The target was a DUF4406 domain-containing protein from Pseudomonadota, and the sequence used may represent only one domain of it. Its binding site centred on a short, largely nonpolar strand and the helix that follows, flanked by neighbouring loops and the N-terminus.

Target sequence: MKRLYIAGPMSGLPDLNFPAFHAEAARLRDLGYRVVNPAEINVDPSLGWAACMRADIAQLVTCDGVALLPGWENSRGARLEQHIAQSLGMPTVPAAALVDRVTEVEPCTC

The binder was a nanobody (VHH) with this starting sequence: EVQLVESGGGLVQPGRSLTLSCAASGFTFSDDIMGWYRQAPGKQRELVALIQKSGTLDADSVKGRFTISRDNAKNSIYLQMNSLRPEDTALYYCAKVESYSTSPSSRAKIYWGQGTQVTVSS

Modelled complex:
Amino acid sequence: MKRLYIAGPMSGLPDLNFPAFHAEAARLRDLGYRVVNPAEINVDPSLGWAACMRADIAQLVTCDGVALLPGWENSRGARLEQHIAQSLGMPTVPAAALVDRVTEVEPCTC
Amino acid sequence: EVQLVESGGGLVQPGRSLTLSCAASGFTFSDDIMGWYRQAPGKQRELVALIQKSGTLDADSVKGRFTISRDNAKNSIYLQMNSLRPEDTALYYCAKVESYSTSPSSRAKIYWGQGTQVTVSS
């Protein structure tokens, strides 16, 4: 069973964007993935960014790939996690690409 | 314009192998995410495997039997399918996966090929 780490923005978003992380974790688990969800790891965010990131990275390195949430490019933490994963030979893909139904491409114009 | 052309499908007996190919044009491989998806009759299209420069990801349903690969010089990706089962019968699509749209909850935009049929039957 593939083990996926969810990476995405938290800081400066409503509820630290935890609802988006939890929703995606549930969706990916329903698809049959094992999921590492930072919103479940970082139960006390008052510990600070570096402490939370250390806990996250410890789990990240055990994963088979990274599922990226929208806006990850603007997050210091998500960019670092993506860079680590890429350097370790792990795929880093948009979470939305991991579906049993995908967005349809434009139909024939004729 | 992005174009993806699949080939290599056919009718095979269970336990046999096939190699699917996808020739890409309209872009050159770099950090692009490419993949194979499949759609069985009466089912939704599902992910089979993704590949990018940094690594690959495959579905558990094909674990250990299918291998995705890429050849940057030929601008192509491949799917080696071994130990084929009747459940693998589907239309197989080559795909290029793009980044999210501007919507926070958007689906991935995916460019599709025409598909190549794989039928596994006695």

Residues are numbered sequentially along each chain, without an antibody numbering scheme. Initially, the binder's CDR2 lay along target residues P91 to V93 and reached K2, while CDR3 covered target P94 to A97 and L68 to P70. All structures and outcomes were computed rather than measured, with differences in binding reflecting how a structure prediction model scored each interface. Every step started from the best design so far, the incumbent, and was compared with it.

## Step 1: L50D and L57Y

Two CDR2 leucines were replaced together: L50, which rested on target V93, and L57, which lay against target K2 and P91. The pair was predicted to destabilize the complex severely and was discarded. The model could no longer place the binder reliably. Burying a carboxylate against valine is a plausible cause, although the bulkier tyrosine may also have contributed.

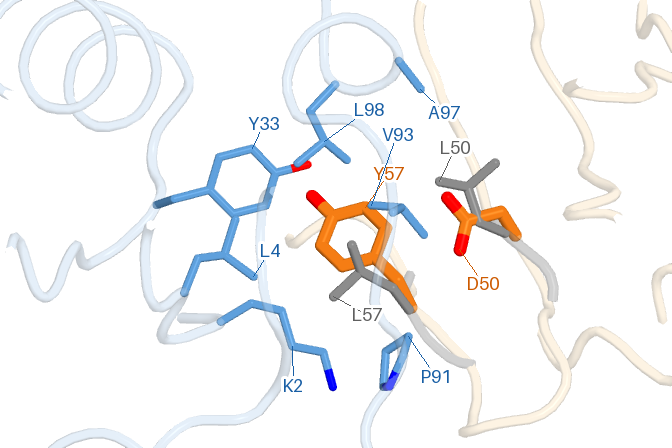
L50D and L57Y laid onto the earlier pose near target K2, P91 and V93, with old side chains gray, new ones orange and target residues blue. Only one of the repeated predictions is pictured each time, with dashes for its possible hydrogen bonds; some don't hold up in repeat predictions, and the text doesn't count them.

## Step 2: S54Y

In CDR2, S54 contacted target Q86 and formed a hydrogen bond to the backbone of target M90. Its replacement by tyrosine was predicted to be neutral, and the incumbent stayed. Y54 kept the Q86 contact without the hydrogen bond, suggesting that the bond was dispensable or that packing by the ring made up for it.

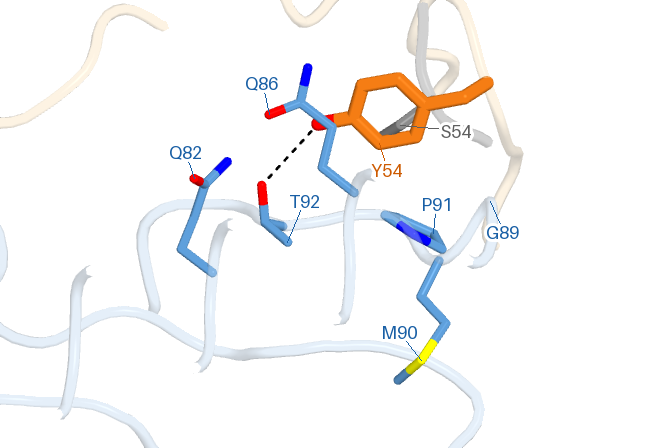
S54Y beside target Q86, G89 and M90.

## Step 3: D58Q and V97I

This step altered CDR2 residue D58, which formed a salt bridge with target K2, and CDR3 residue V97, which sat against target P94 and A97. By the model, the variant was less likely to bind, and it was set aside. No dependable pose emerged. Either the lost charge pairing or crowding by isoleucine's extra carbon could have been responsible.

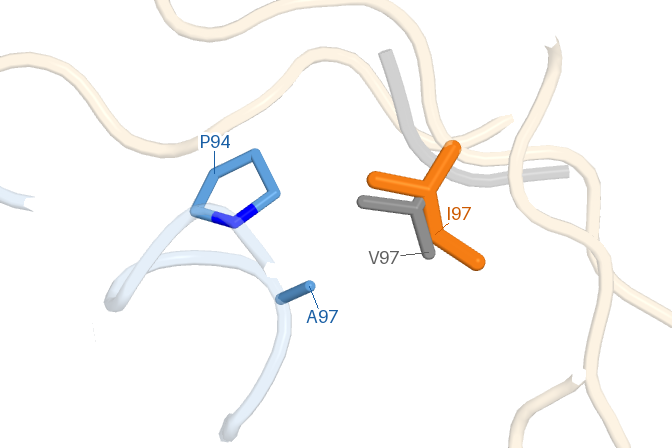
V97I with target P94 and A97.

## Step 4: T56V and Y100S

T56 in CDR2 only grazed target P91. Y100 in CDR3 lay against target L69, P70, P94 and A96 and hydrogen-bonded to the backbone of L68, A95 and A96. Changing both left the score about level, and neither change was kept. V56 still grazed P91, while S100 merely brushed target E73. The contacts do not explain why so large a loss was tolerated; compensation by the nonpolar valine was possible but untested.

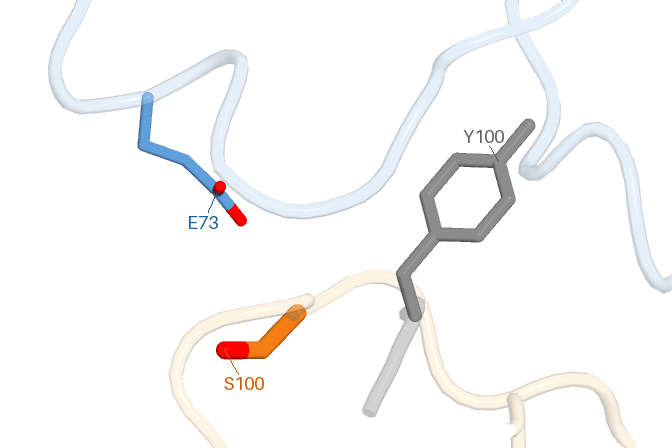
Y100S near target E73, with the old binder laid onto the new pose.

## Step 5: E98Q and A108K

Both of these CDR3 positions lay at the margin of the interface, with E98 just reaching target P94 and A108 just reaching target A96. The changes were computed to be strongly unfavorable and were dropped. The binder's placement became uncertain. Together they made the loop more positive, and lysine may have been poorly suited to a surface of proline and alanine, but their effects were not separated.

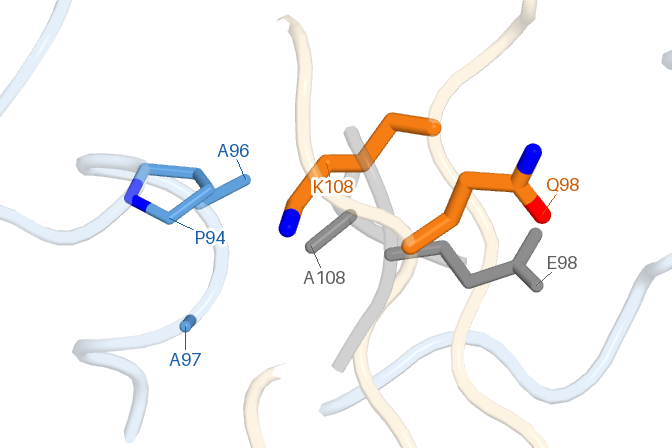
E98Q and A108K near target P94, A96 and A97.

## Step 6: S106N

Asparagine replaced CDR3 residue S106, which had no consistent contact with the target. The model found the variant about as likely to bind as the incumbent, which was retained. N106 did reach target P70, but a polar amide against a proline ring probably offered little net gain.

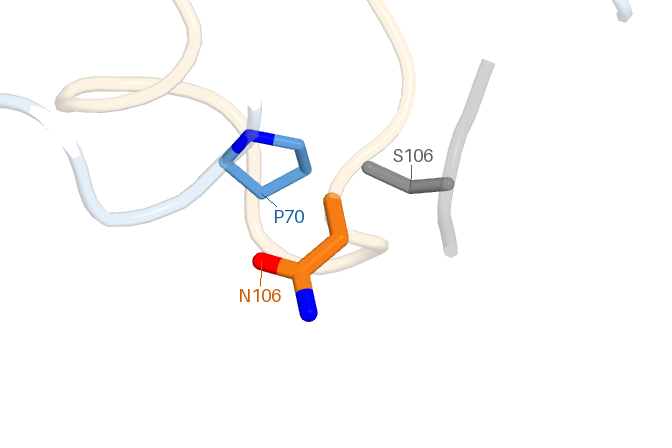
S106N next to target P70.

## Step 7: V97Y

Binder V97, seated against target P94 and A97, was next changed alone. Tyrosine was predicted to be highly deleterious, so valine remained. The variant had no trustworthy pose. The likeliest inference is that the space fitted a small side chain and could not take an aromatic ring, which would also agree with the isoleucine variant of step 3.

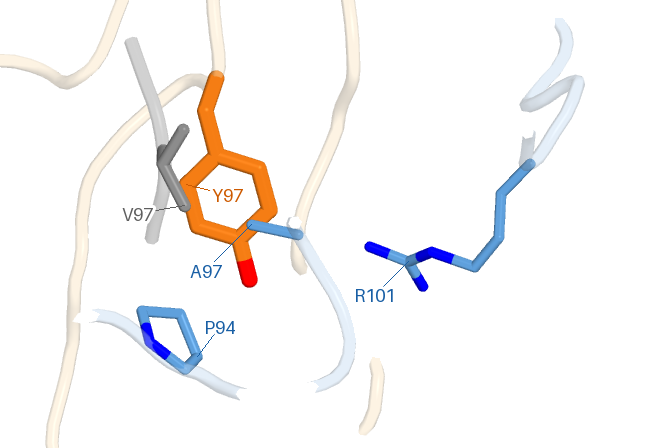
V97Y with target P94, A97 and R101.

## Step 8: T56I and S103G

This step combined changes at CDR2 residue T56, in slight contact with target P91, and CDR3 residue S103, which had no regular partner on the target. The variant was superior by the score and became the incumbent. Its contacts explained little, since I56 still only skimmed P91 and G103 lightly touched target P70. A more hydrophobic side chain near proline, or glycine's freedom to adopt other backbone angles, could have helped.

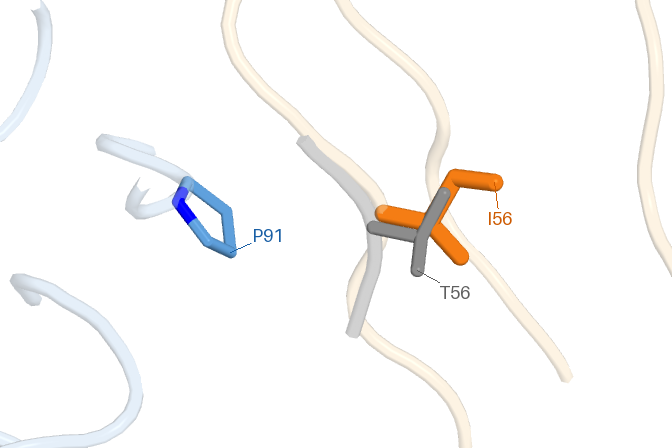
T56I beside target P91.

## Step 9: R107Y

R107 in CDR3 held its positive charge close to that of target R101. Exchanging it for tyrosine was computed to make little difference, and the change was not adopted. Y107 formed no lasting contact with the target. The apparent repulsion was probably weak, as is common between flexible charges exposed to water.

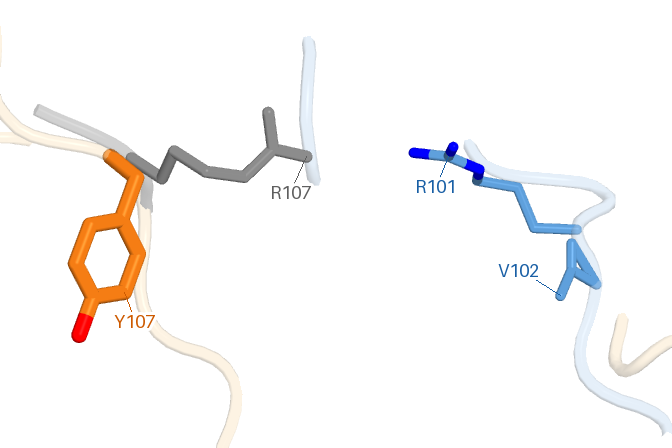
R107Y near target R101 and V102.

## Step 10: I56N

The recently introduced binder I56, at the edge of target P91, was changed to asparagine. This variant was inferior by the score, and isoleucine was kept. N56 touched P91 just as lightly, so the contacts did not distinguish them. Because the change was made alone, it showed that position 56 mattered to the prediction, perhaps through hydrophobicity or through a beta-branched residue's support of the CDR2 conformation.

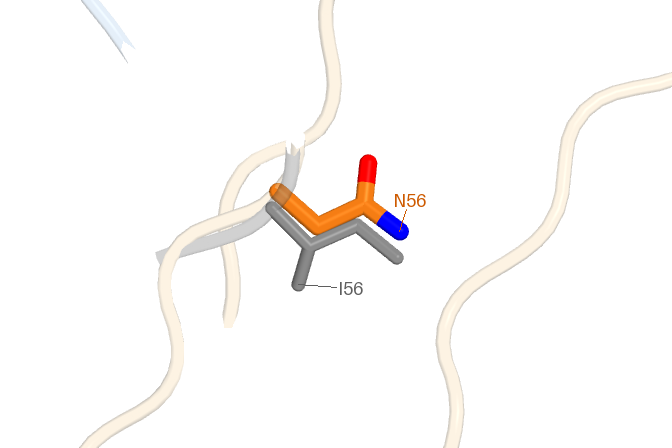
I56N, with no target residue close enough to be drawn.

## Step 11: R107E

Glutamate reversed the charge of binder R107, the neighbour of target R101. The reversal was predicted neither to stabilize nor to destabilize the complex appreciably, leaving the incumbent in place. E107 formed no salt bridge or other steady contact with the target, reinforcing the inference that charge mattered little here.

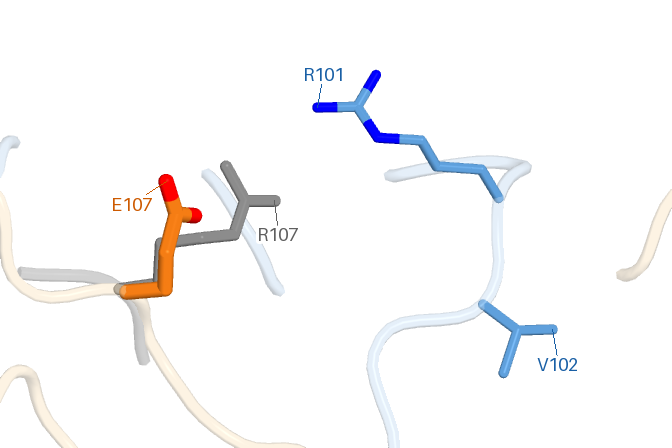
R107E near target R101 and V102.

## Step 12: S54L and I56H

Two CDR2 residues were changed: S54, which touched target Q86 and bonded to the M90 backbone, and I56, which skimmed target P91. The combination was computed to be unfavorable and was not carried forward. The binder shifted, leaving L54 in faint contact with target Q86 and G89, and H56 with P91. Binder Q52 also lost its packing against P91, and binder D60 its hydrogen bond to the backbone of target M1. Since position 54 had tolerated tyrosine and position 56 had fared worse with a polar residue, histidine is a reasonable suspect, though it was not isolated.

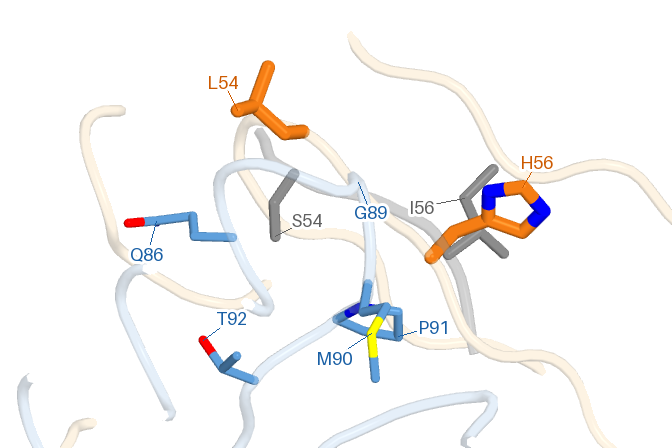
S54L and I56H with target Q86, G89, M90 and P91.

## Step 13: L57S and Y100I

In the incumbent, L57 lay against target K2 and P91, while Y100 contacted target L69, P70, W72 and P94 and bonded to the A96 backbone. Replacing both made the design far less likely to bind, by the model, and it was rejected. No reliable pose was obtained. Packing may have been weakened in two loops at once. Y100 had been replaced without net cost in step 4, which casts some suspicion on the loss of L57.

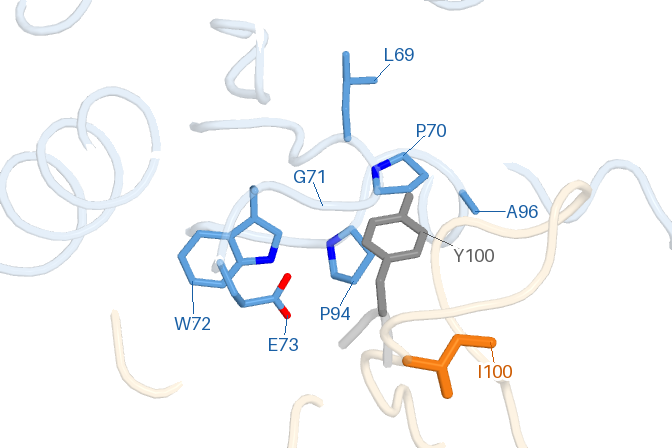
Y100I laid onto the earlier pose, among target L69, P70, W72, P94 and A96.

## Step 14: Q52D

Q52 in CDR2 rested on target P91 and T92 and hydrogen-bonded to the T92 backbone. Aspartate was predicted to be beneficial, giving a new incumbent. D52 preserved the P91 contact and a bond to the T92 backbone. Nearby, binder S54 moved its backbone hydrogen bond from target M90 to Q86 and gained contact with G89, while binder L57 lost contact with P91. The shorter, charged side chain may have been a better hydrogen bond acceptor for the target strand and allowed the loop to resettle.

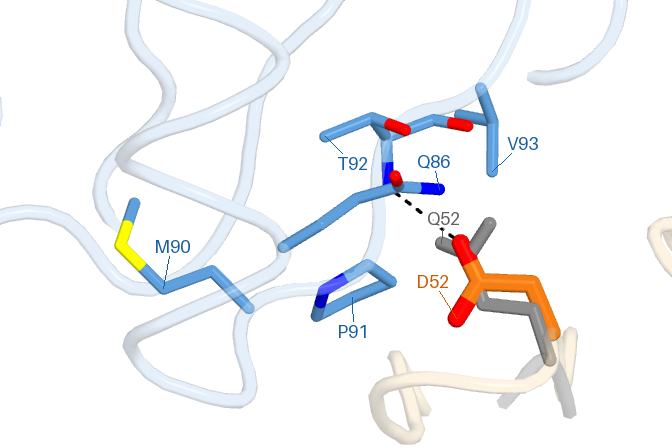
Q52D along target P91, T92 and V93.

## Step 15: I110N

Asparagine replaced CDR3 residue I110, which made only glancing contact with target A97 and E104. The change was predicted to destabilize the complex and was discarded. N110 had no persistent target contact, and binder Y100 no longer packed against target L68. This distant effect suggests that isoleucine helped to hold CDR3 in shape.

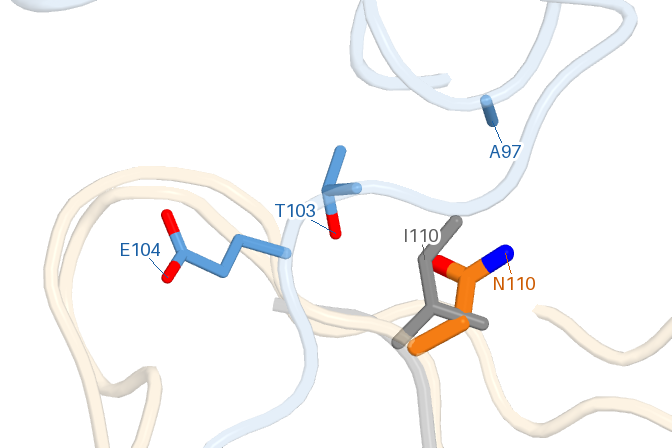
I110N near target A97, T103 and E104.

## Step 16: E98G and A108L

Within CDR3, E98 lightly touched target P94, and A108 by now rested against the same proline. Their joint replacement was computed to be favorable, and both changes entered the incumbent. G98 remained marginal, whereas L108 spread across target P94, A96 and A97. Binder L57 regained target P91, and binder Y100 and S106 gained packing against target A96 and P70, respectively. Leucine plausibly suited this nonpolar patch better than the lysine of step 5, although glycine may also have let the loop settle closer.

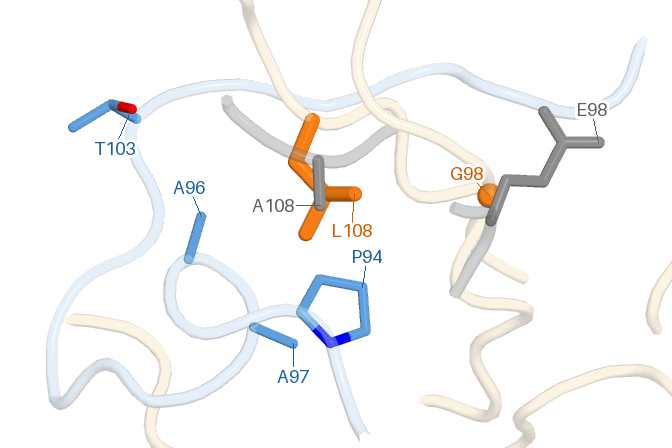
E98G and A108L with target P94, A96 and A97.

## Step 17: R107P

Binder R107, now without a stable target contact, was changed to proline. The prediction was essentially neutral, and arginine stayed. P107 likewise did not engage the target, and the loop apparently accommodated its restricted backbone.

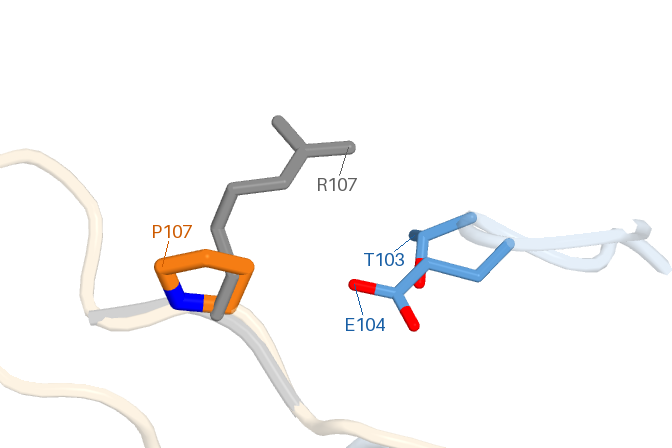
R107P near target T103 and E104.

## The resulting design and the target's preferences

The best design was that of step 16, which carried Q52D, T56I, E98G, S103G and A108L. By the model, it was far more likely to bind than the starting nanobody, and its interface was predicted with confidence.

Final sequence: EVQLVESGGGLVQPGRSLTLSCAASGFTFSDDIMGWYRQAPGKQRELVALIDKSGILDADSVKGRFTISRDNAKNSIYLQMNSLRPEDTALYYCAKVGSYSTGPSSRLKIYWGQGTQVTVSS

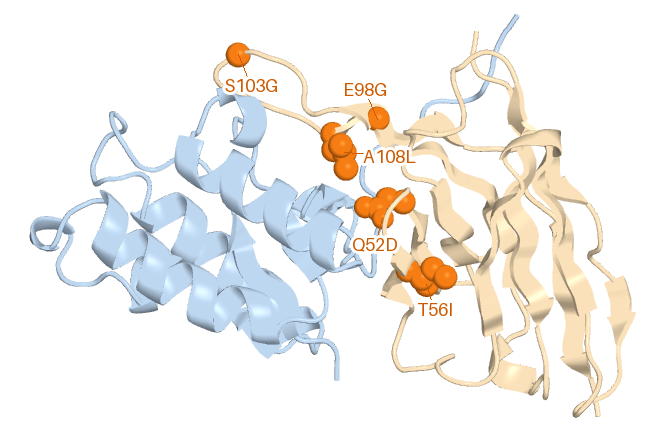
The whole final complex, with the target pale blue, the binder pale orange and side chains that differ from the start as orange spheres.

The predictions favored nonpolar coverage of the target from P91 to A97. Binder I33 and L50 met target V93, L57 met K2, L4 and P91, and V97 and L108 shared the patch around P94 and A97. A compact valine suited position 97, whereas a larger leucine at 108 was favored in combination with G98. Binder Y100 extended the interface to target L68 through P70, although its many contacts were not shown to be essential.

Polar groups complemented this packing, mostly by bonding to the target backbone: binder D52 to T92, S54 to Q86, Y37 to A97 and D60 to M1. Aspartate at 52 was the one improvement isolated by a single change. Binder D58 and K109 formed salt bridges with target K2 and E106, respectively. At the rim, isoleucine was preferred to asparagine at binder positions 56 and 110 despite scant contact, while position 107 accepted every residue tried.

The predictions argued most directly against a large ring at binder position 97. On the weaker evidence of paired changes, they also favored keeping L50, L57 and D58, and avoiding charged side chains at positions 50 and 108, where the binder faced the target's nonpolar surface.